# A minibinder against the Anaerococcus NADH dehydrogenase 24 kDa subunit

A phenylalanine near the end of the target's last helix marks the site, amid hydrophobic side chains bordered by charged ones. The target is the 24 kDa subunit of respiratory-chain NADH dehydrogenase from Anaerococcus, or possibly one domain of it. All structures and outcomes here are computed, and none has been checked by experiment.

Target sequence: MKIQVCAGARCTMLGSDIIYNRLSDFVEEFNNRIYKGDLDVQEIELEIEMVTCNDVCKKNKKNSPVVIVDGKIFTNAKTQVIMEYILDKAFEENFK

Starting binder sequence: SRRRAILFMLRLFIIFIRYQAMNEFEGGGLSPATRLREAEEAEEAMEKAAAAIANGGMSVEEAAKKYEKEISSPEYRRIFRKMIRLLSKQ

The predicted pose of the binder on its target:
């Protein structure tokens, strides 16, 4: 599951660097704890990166900050919303 | 299996709660010791709920209502309700 945080100037002014740092800490915790070898579940690894500004940010300044998770675009992104989405998707991928 | 789903939900919950307890801006200005104590409280409540569903034949809704009351943090209680109901999607 790939998490992409917009590094555009407006997104950064609105806290995308803080979102990136918080999500990086969450990604580390998730990747270190999700599998202990005693469950037969599909392995899910989280990846996070900063990306250059895309058309979503340029199209409407209210969209900032932008976070993208496996192609799903979150506008006016909140760290909590992204984390809850990640947990929902991790469960869905293993039990749907 | 349903047992695997319950255990995986429990692991996801523990990951989330421990992350929240470690982050000061999510803790609402509470001391680190208070945040950790409330996190342990929430983890224990989910462990009890998971056991009640897996071994005691309790429904997800019954377990949610019974064990959410053991969680004093409003934020952790909300997360508890949200995550335990993932099992209803099975």
């Amino acid at each position: 599951m790939k998490i992409q945080v917009c590094a555009g100037a407006r997104c950064t002014m609105l806290g995308s660097d803080i979102i990136y740092n918080r999500l990086s800490d969450f990604v580390e915790e998730f990747n270190n704890r999700i599998y202990k070898g005693d469950l037969d579940v599909q392995e899910i690894e989280l990846e996070i990166e900063m990306v250059t500004c895309n058309d979503v940010c340029k199209k409407n300044k209210k969209n900032s900050p932008v976070v993208i998770v496996d192609g799903k675009i979150f506008t006016n992104a909140k760290t909590q919303v992204i984390m809850e989405y990640i947990l929902d998707k991790a469960f869905e991928e293993n039990f749907k | 299996s349903r047992r695997r789903a319950i255990l995986f939900m429990l692991r996801l919950f523990i990951i989330f709660i421990r992350y929240q307890a470690m982050n000061e801006f999510e803790g609402g200005g509470l001391s680190p010791a208070t945040r950790l104590r409330e996190a342990e409280e929430a983890e224990e409540a989910m462990e009890k709920a998971a056991a009640a569903i897996a071994n005691g034949g309790m429904s997800v809704e019954e377990a949610a209502k019974k064990y959410e009351k053991e969680i004093s943090s409003p934020e952790y209680r909300r997360i508890f309700r949200k995550m335990i109901r993932l099992l209803s999607k099975q």

The 90-residue binder meets the target mainly through helices 1 and 4. Each trial mutates the baseline, the best design so far, and is compared with it.

## Trial 1: L12E

With L12E, predicted binding is much weaker, and the starting design remains the baseline. Leu12, on binder helix 1, rests against target Phe30, Leu87 and Phe91, whereas the mutant cannot be placed reliably on the target. Burying a carboxylate among these nonpolar side chains probably costs too much desolvation.

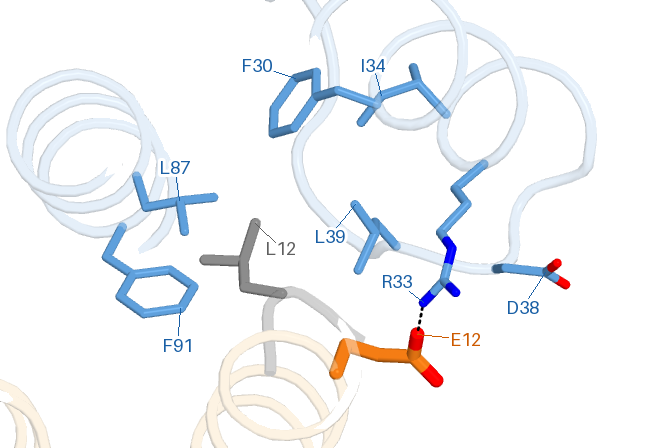
L12E near target Phe30, Leu87 and Phe91, with the old side chain gray, the new one orange and target residues blue. Throughout, dashed lines are the polar contacts of just the one model drawn; the text counts only contacts that most of the models share.

## Trial 2: Y19F

Y19F raises predicted affinity and becomes the baseline. Binder Tyr19, further along helix 1, hydrogen-bonds to the backbone of target Arg22 and lies against target Asp25, Phe26 and Met83. Phenylalanine gives up the bond, keeps the packing and adds target Glu29, while binder Phe16 now reaches target Phe26. The ring seems to matter more than the hydroxyl, whose bond may not repay the cost of shedding water.

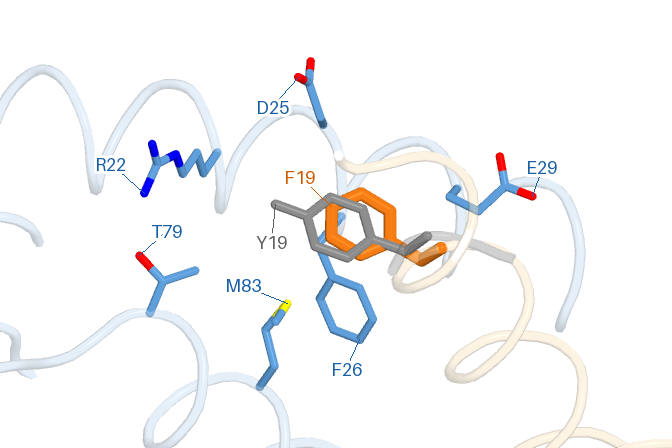
Y19F with target Arg22, Asp25, Phe26, Glu29 and Met83.

## Trial 3: F8Y, F19L, L86Y

Together, F8Y, F19L and L86Y come out behind in the prediction and are dropped. On binder helix 1, Tyr8 gains hydrogen bonds to target Asn94 and the Ala90 backbone but leaves target Ile34 and Leu39, and Leu19 loses target Asp25 and Met83. On helix 4, Tyr86 adds a hydrogen bond to target Asp88. The new bonds may not offset the lost packing, though no single mutation can be blamed.

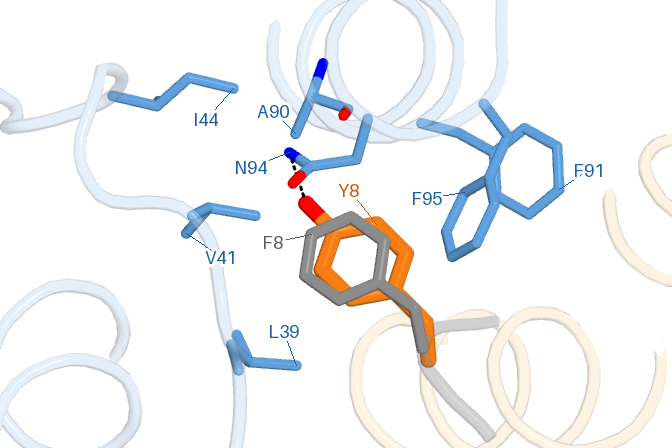
F8Y with target Val41, Ala90, Phe91, Asn94 and Phe95.

## Trial 4: L12A, I15T, K82R

Predicted binding is stronger with L12A, I15T and K82R, and all three are carried forward. Binder Ala12 keeps target Phe30, trading Ile34 and Phe91 for Leu87. Binder Ile15 touches target Arg33 and Ile34; threonine instead hydrogen-bonds to Arg33 and nestles against target Phe26, Glu29 and Phe30. Binder Arg82, on helix 4, preserves the lysine's salt bridge to target Asp88. Smaller side chains may let helix 1 settle closer, but the credit belongs to the set.

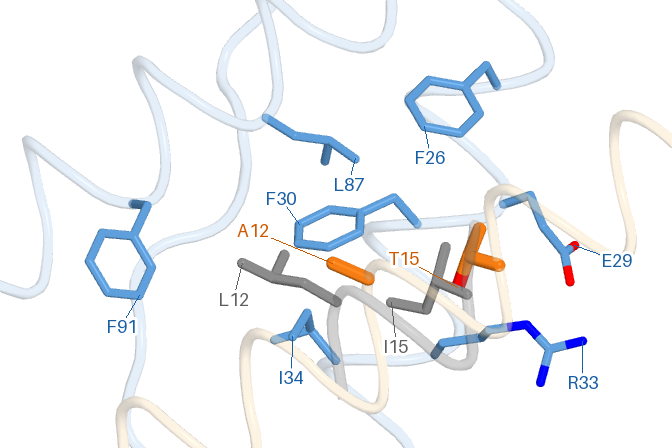
L12A and I15T with target Phe26, Phe30, Arg33 and Leu87.

## Trial 5: S1F, F19Q, I79L

Predicted affinity falls steeply with S1F, F19Q and I79L, so the baseline stands. No dependable complex emerges. Binder Ser1, at the N-terminus, and Ile79, on helix 4, only graze the target. Replacing the Phe19 ring with a polar amide, next to target Phe26 and Met83, is therefore the likeliest cause.

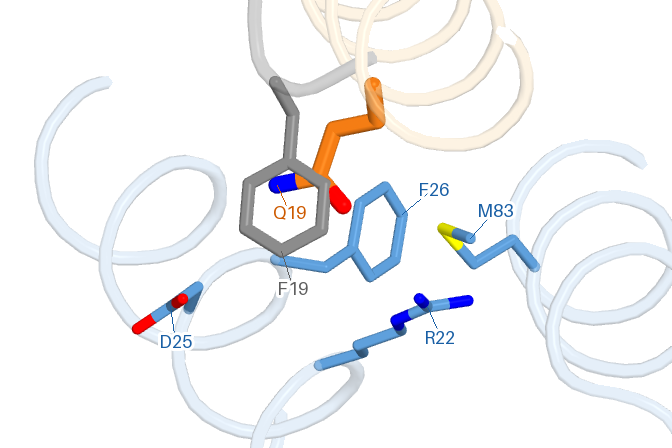
F19Q with target Arg22, Asp25, Phe26 and Met83.

## Trial 6: L7F, F25L, L86Y

The combination of L7F, F25L and L86Y falls far behind in the prediction and is discarded. In the baseline, binder Leu7 touches target Leu39, Leu86 lies on target Asp88 and Phe91, and the loop residue Phe25 has no lasting partner. Larger rings at 7 and 86 could crowd the interface, but the mutant's placement is too uncertain to tell.

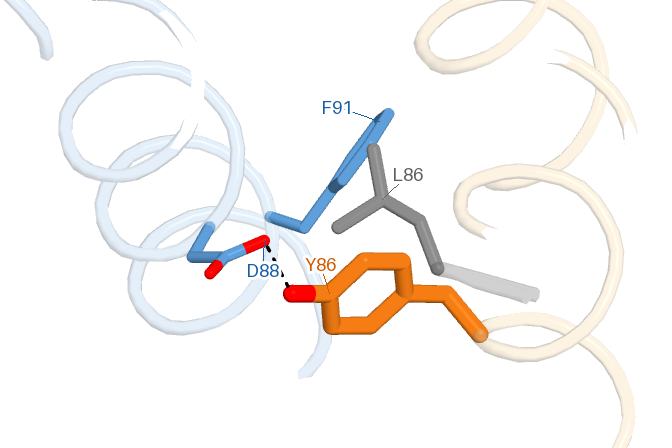
L86Y with target Asp88 and Phe91.

## Trial 7: F16L, R82Y, Q90S

F16L, R82Y and Q90S make predicted binding much weaker and are not kept. On binder helix 1, Leu16 retains target Met83 and Leu87 but loses Phe26, Gln80 and Glu84. Binder Tyr82 replaces the salt bridge to target Asp88 with hydrogen bonds to Asp88 and the Glu84 backbone, and the terminal Ser90 rests on target Phe91. Removing a positive charge from this acidic stretch is one plausible cost.

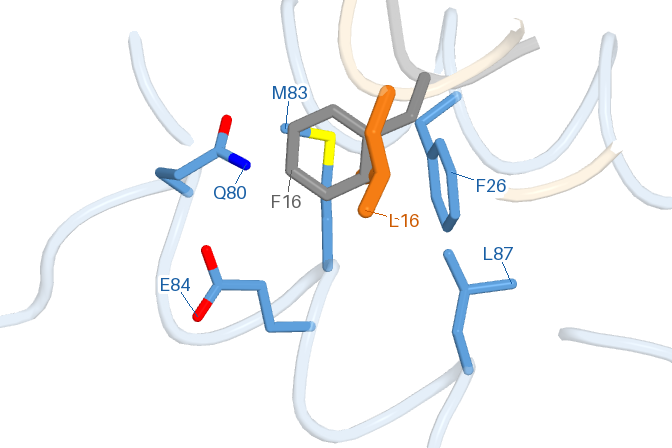
F16L with target Phe26, Gln80, Met83, Glu84 and Leu87.

## Trial 8: R11V, E26F, E75M

The design with R11V, E26F and E75M comes out ahead in the prediction and takes over as baseline. Binder Arg11, on helix 1, lies along target Gly37 and Leu39; valine keeps Leu39 and adds target Phe30 and Arg33. In the binder loop, E26F gives up a salt bridge to target Arg22, while position 75 on helix 4 still just brushes target Gln80. Valine's nonpolar packing is a plausible source of the gain, although it is not tested alone.

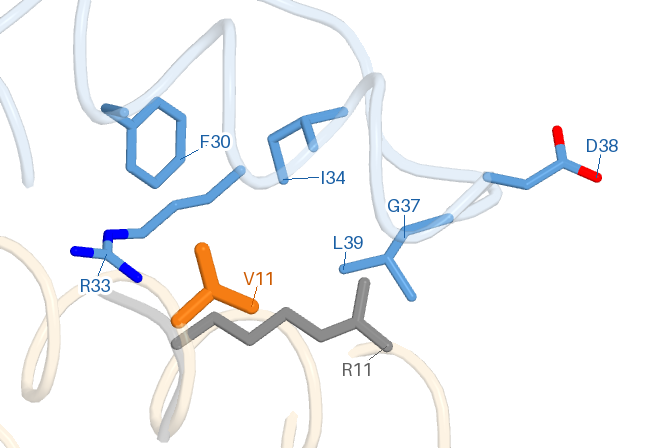
R11V with target Phe30, Arg33, Gly37 and Leu39.

## Trial 9: A12L, F19E, K89Y

A12L, F19E and K89Y lower predicted affinity sharply, leaving the baseline in place. The complex cannot be modelled with confidence. Binder position 12 regains a leucine that earlier baselines accommodated, so suspicion falls on the other two. Glu19 would put a charge beside target Asp25 and Phe26, and Tyr89 cannot make the lysine's salt bridges from helix 4 to target Asp88 and Glu92.

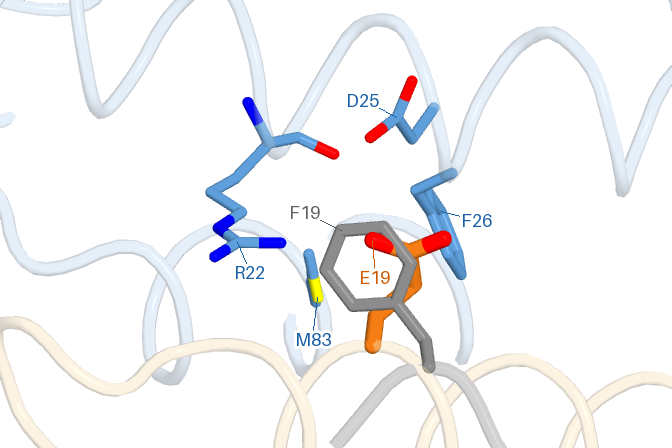
F19E with target Arg22, Asp25, Phe26 and Met83.

## Trial 10: A12W

On its own, A12W makes predicted binding far weaker and is rejected. Binder Ala12 touches just target Leu87, whereas tryptophan also reaches target Phe26, Phe30 and Met83. However, binder Phe16 loses target Glu84 and Leu87. The indole probably takes up too much room and displaces its neighbors, at a position that accepts alanine or leucine.

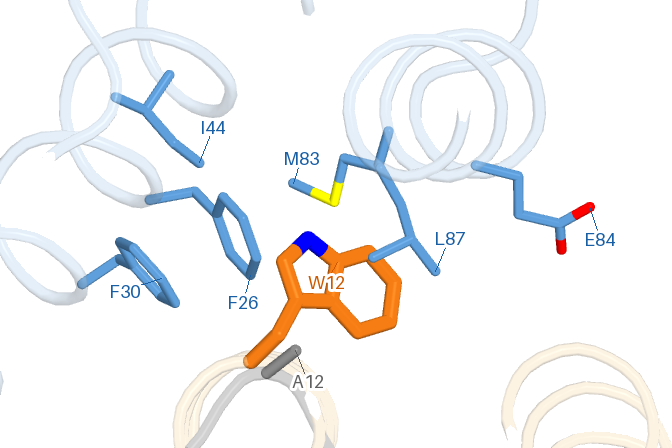
A12W with target Phe26, Phe30, Met83 and Leu87.

## Trial 11: M75T

M75T leaves predicted affinity about the same, and methionine stays. Binder Met75 only skims target Gln80, and threonine makes no persistent contact. This peripheral position appears to contribute little with either side chain.

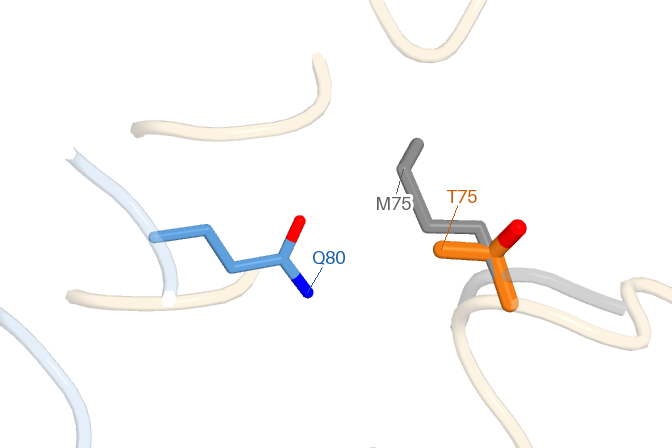
M75T near target Gln80.

## Trial 12: F16L

Tried alone, F16L comes out roughly level in the prediction, and the baseline keeps phenylalanine. Binder Leu16 holds target Phe26 and Met83 while letting go of Gln80, Glu84 and Leu87, so a medium-sized hydrophobic side chain seems sufficient. This points toward R82Y or Q90S as the cause in trial 7, although the baseline has since changed.

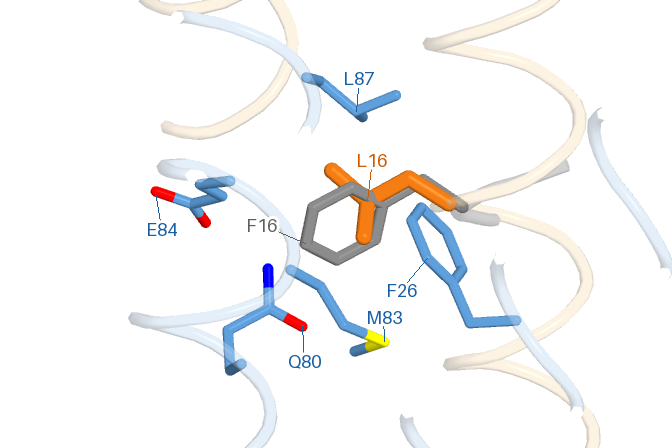
F16L with target Phe26, Gln80, Met83, Glu84 and Leu87.

## Trial 13: F16T, R78A, L87Q

Predicted binding is far weaker with F16T, R78A and L87Q, none of which is retained. No reliable binding mode is found. Threonine is smaller and more polar than either residue tolerated at binder position 16, and R78A removes a helix 4 salt bridge to target Glu84. Either could matter more than changing binder Leu87, which scarcely reaches target Phe91.

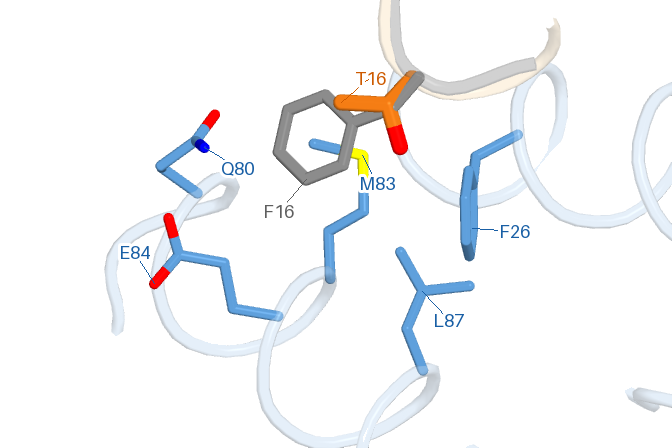
F16T with target Phe26, Met83, Glu84 and Leu87.

## Trial 14: F19L, L86M, L87M

F19L, L86M and L87M bring a large fall in predicted affinity and are set aside. Binder Leu19 keeps target Phe26 and adds Glu29, but loses Arg22, Asp25 and Met83. Both methionines lie on target Phe91, while nearby binder Lys89 loses its salt bridges to target Asp88 and Glu92. Poorer filling at 19 and a disturbed helix 4 may both contribute.

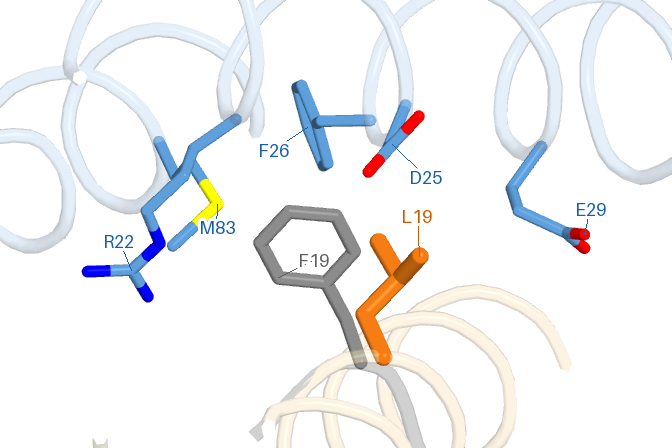
F19L with target Arg22, Asp25, Phe26, Glu29 and Met83.

## Trial 15: L7R, Q20M, F25L

With L7R, Q20M and F25L, the design lands far behind in the prediction, and the baseline holds. Binder Met20, on helix 1, still touches target Gln80 but loses the glutamine's hydrogen bond. Binder Arg7 stays at the fringe, and Leu25 rests on target Arg22 as phenylalanine does. Binder Val11 also loses target Phe30 and Arg33, suggesting a shift of helix 1 that these contacts do not readily explain.

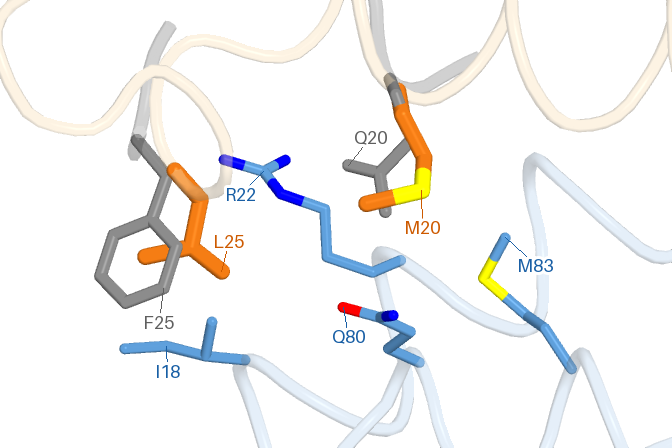
Q20M and F25L with target Arg22, Gln80 and Met83.

## Trial 16: R18E, F19Y, L86G

Predicted affinity drops a long way with R18E, F19Y and L86G, so they are left out. The mutant's position on the target is unresolved. R18E should relieve repulsion between binder Arg18 and target Arg33, but any benefit is hidden. Tyr19 reverses the gain of trial 2, and Gly86 removes the side chain covering target Phe91 and may loosen helix 4.

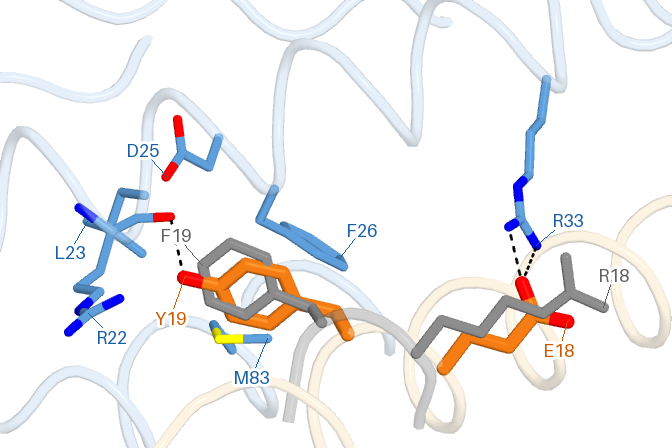
R18E and F19Y with target Arg22, Asp25, Phe26 and Arg33.

## Trial 17: R4G, L7I, L86F

R4G, L7I and L86F weaken predicted binding greatly and are not adopted. Binder Arg4, early in helix 1, hydrogen-bonds to the backbone of target Asp40 and leans on Phe95; glycine loses the bond and most of the packing. Binder Ile7 has no stable partner. Phe86 adds target Leu87, but binder Lys89 again loses its salt bridges. The cost may be shared between the two helices.

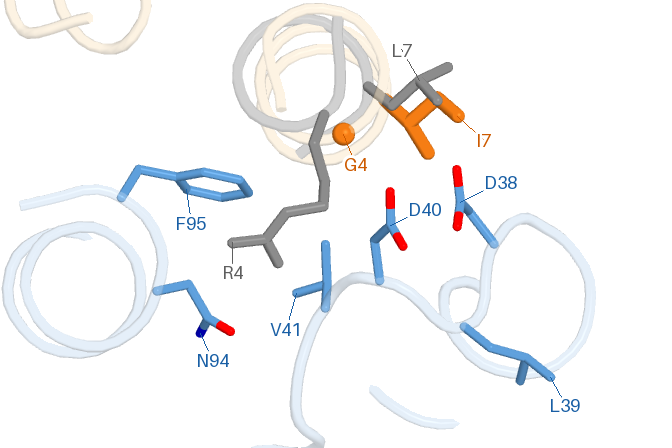
R4G and L7I with target Leu39, Asp40, Val41 and Phe95.

## Trial 18: E38L

Predicted binding is essentially unchanged by E38L, and glutamate remains. Binder position 38 is on helix 2, where neither side chain engages the target, which probably explains the indifference.

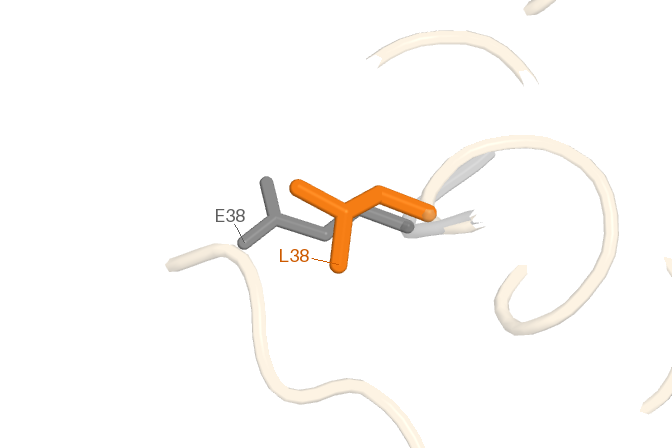
E38L, with no target residue close enough to be drawn.

## Trial 19: F16R, R18D, R82Y

F16R, R18D and R82Y finish far behind in the prediction and are dropped. No convincing complex is obtained. Binder Arg16 would bring a charge against target Phe26, Met83 and Leu87, and Tyr82 forfeits salt bridges to target Glu84 and Asp88. These likely costs would mask any attraction between binder Asp18 and target Arg33.

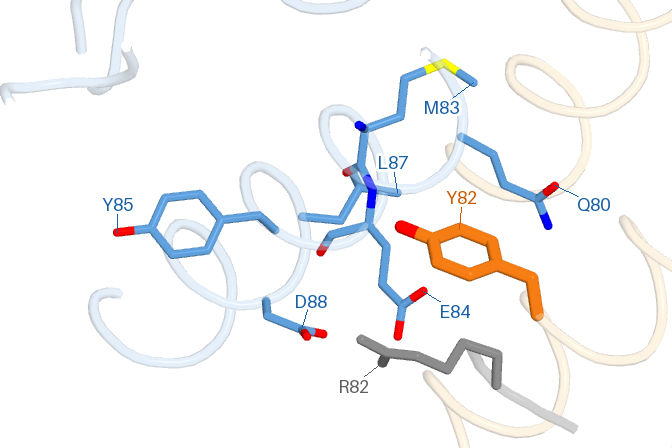
R82Y with target Glu84, Leu87 and Asp88.

## The final design and what the target favors

The best design comes from trial 8 and carries R11V, L12A, I15T, Y19F, E26F, E75M and K82R. Its predicted binding is far stronger than that of the start, and its interface is modelled with confidence.

Final binder sequence: SRRRAILFMLVAFITFIRFQAMNEFFGGGLSPATRLREAEEAEEAMEKAAAAIANGGMSVEEAAKKYEKEISSPMYRRIFRRMIRLLSKQ

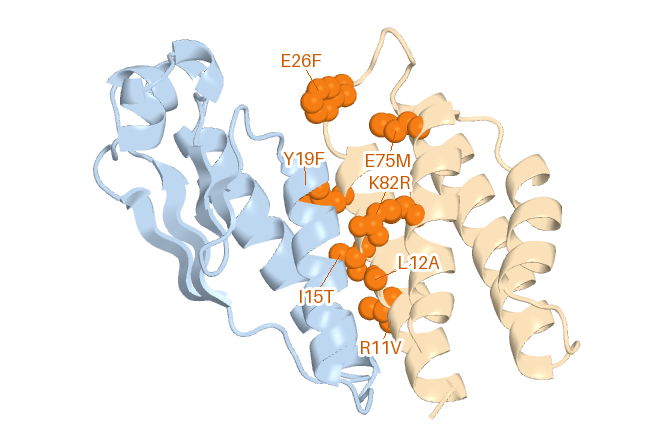
The final complex, with the target pale blue, the binder pale orange and side chains that differ from the start as orange spheres.

The predictions favor a largely nonpolar helix 1 face over target Phe26, Phe30, Met83, Leu87, Phe91 and Phe95. On the binder, this means phenylalanine at 8 and 19, phenylalanine or leucine at 16, and a modest nonpolar residue at 12. Val11 and Thr15 suit the region around target Phe30 and Arg33, though each arrived with other mutations.

Around this core, the favored design keeps hydrogen bonds from binder Arg4 and Gln20 to target Asp40 and Gln80. On helix 4, Leu86 covers target Phe91, while Arg78, Arg82 and Lys89 pair with target Glu84, Asp88 and Glu92.

The predictions most clearly disfavor glutamate or tryptophan at binder position 12, and prefer position 19 without a hydroxyl. Evidence from combined mutations also argues against polar or charged residues at 16 and 19, leucine at 19, replacing Leu86, and removing the positive charges that helix 4 presents to the target.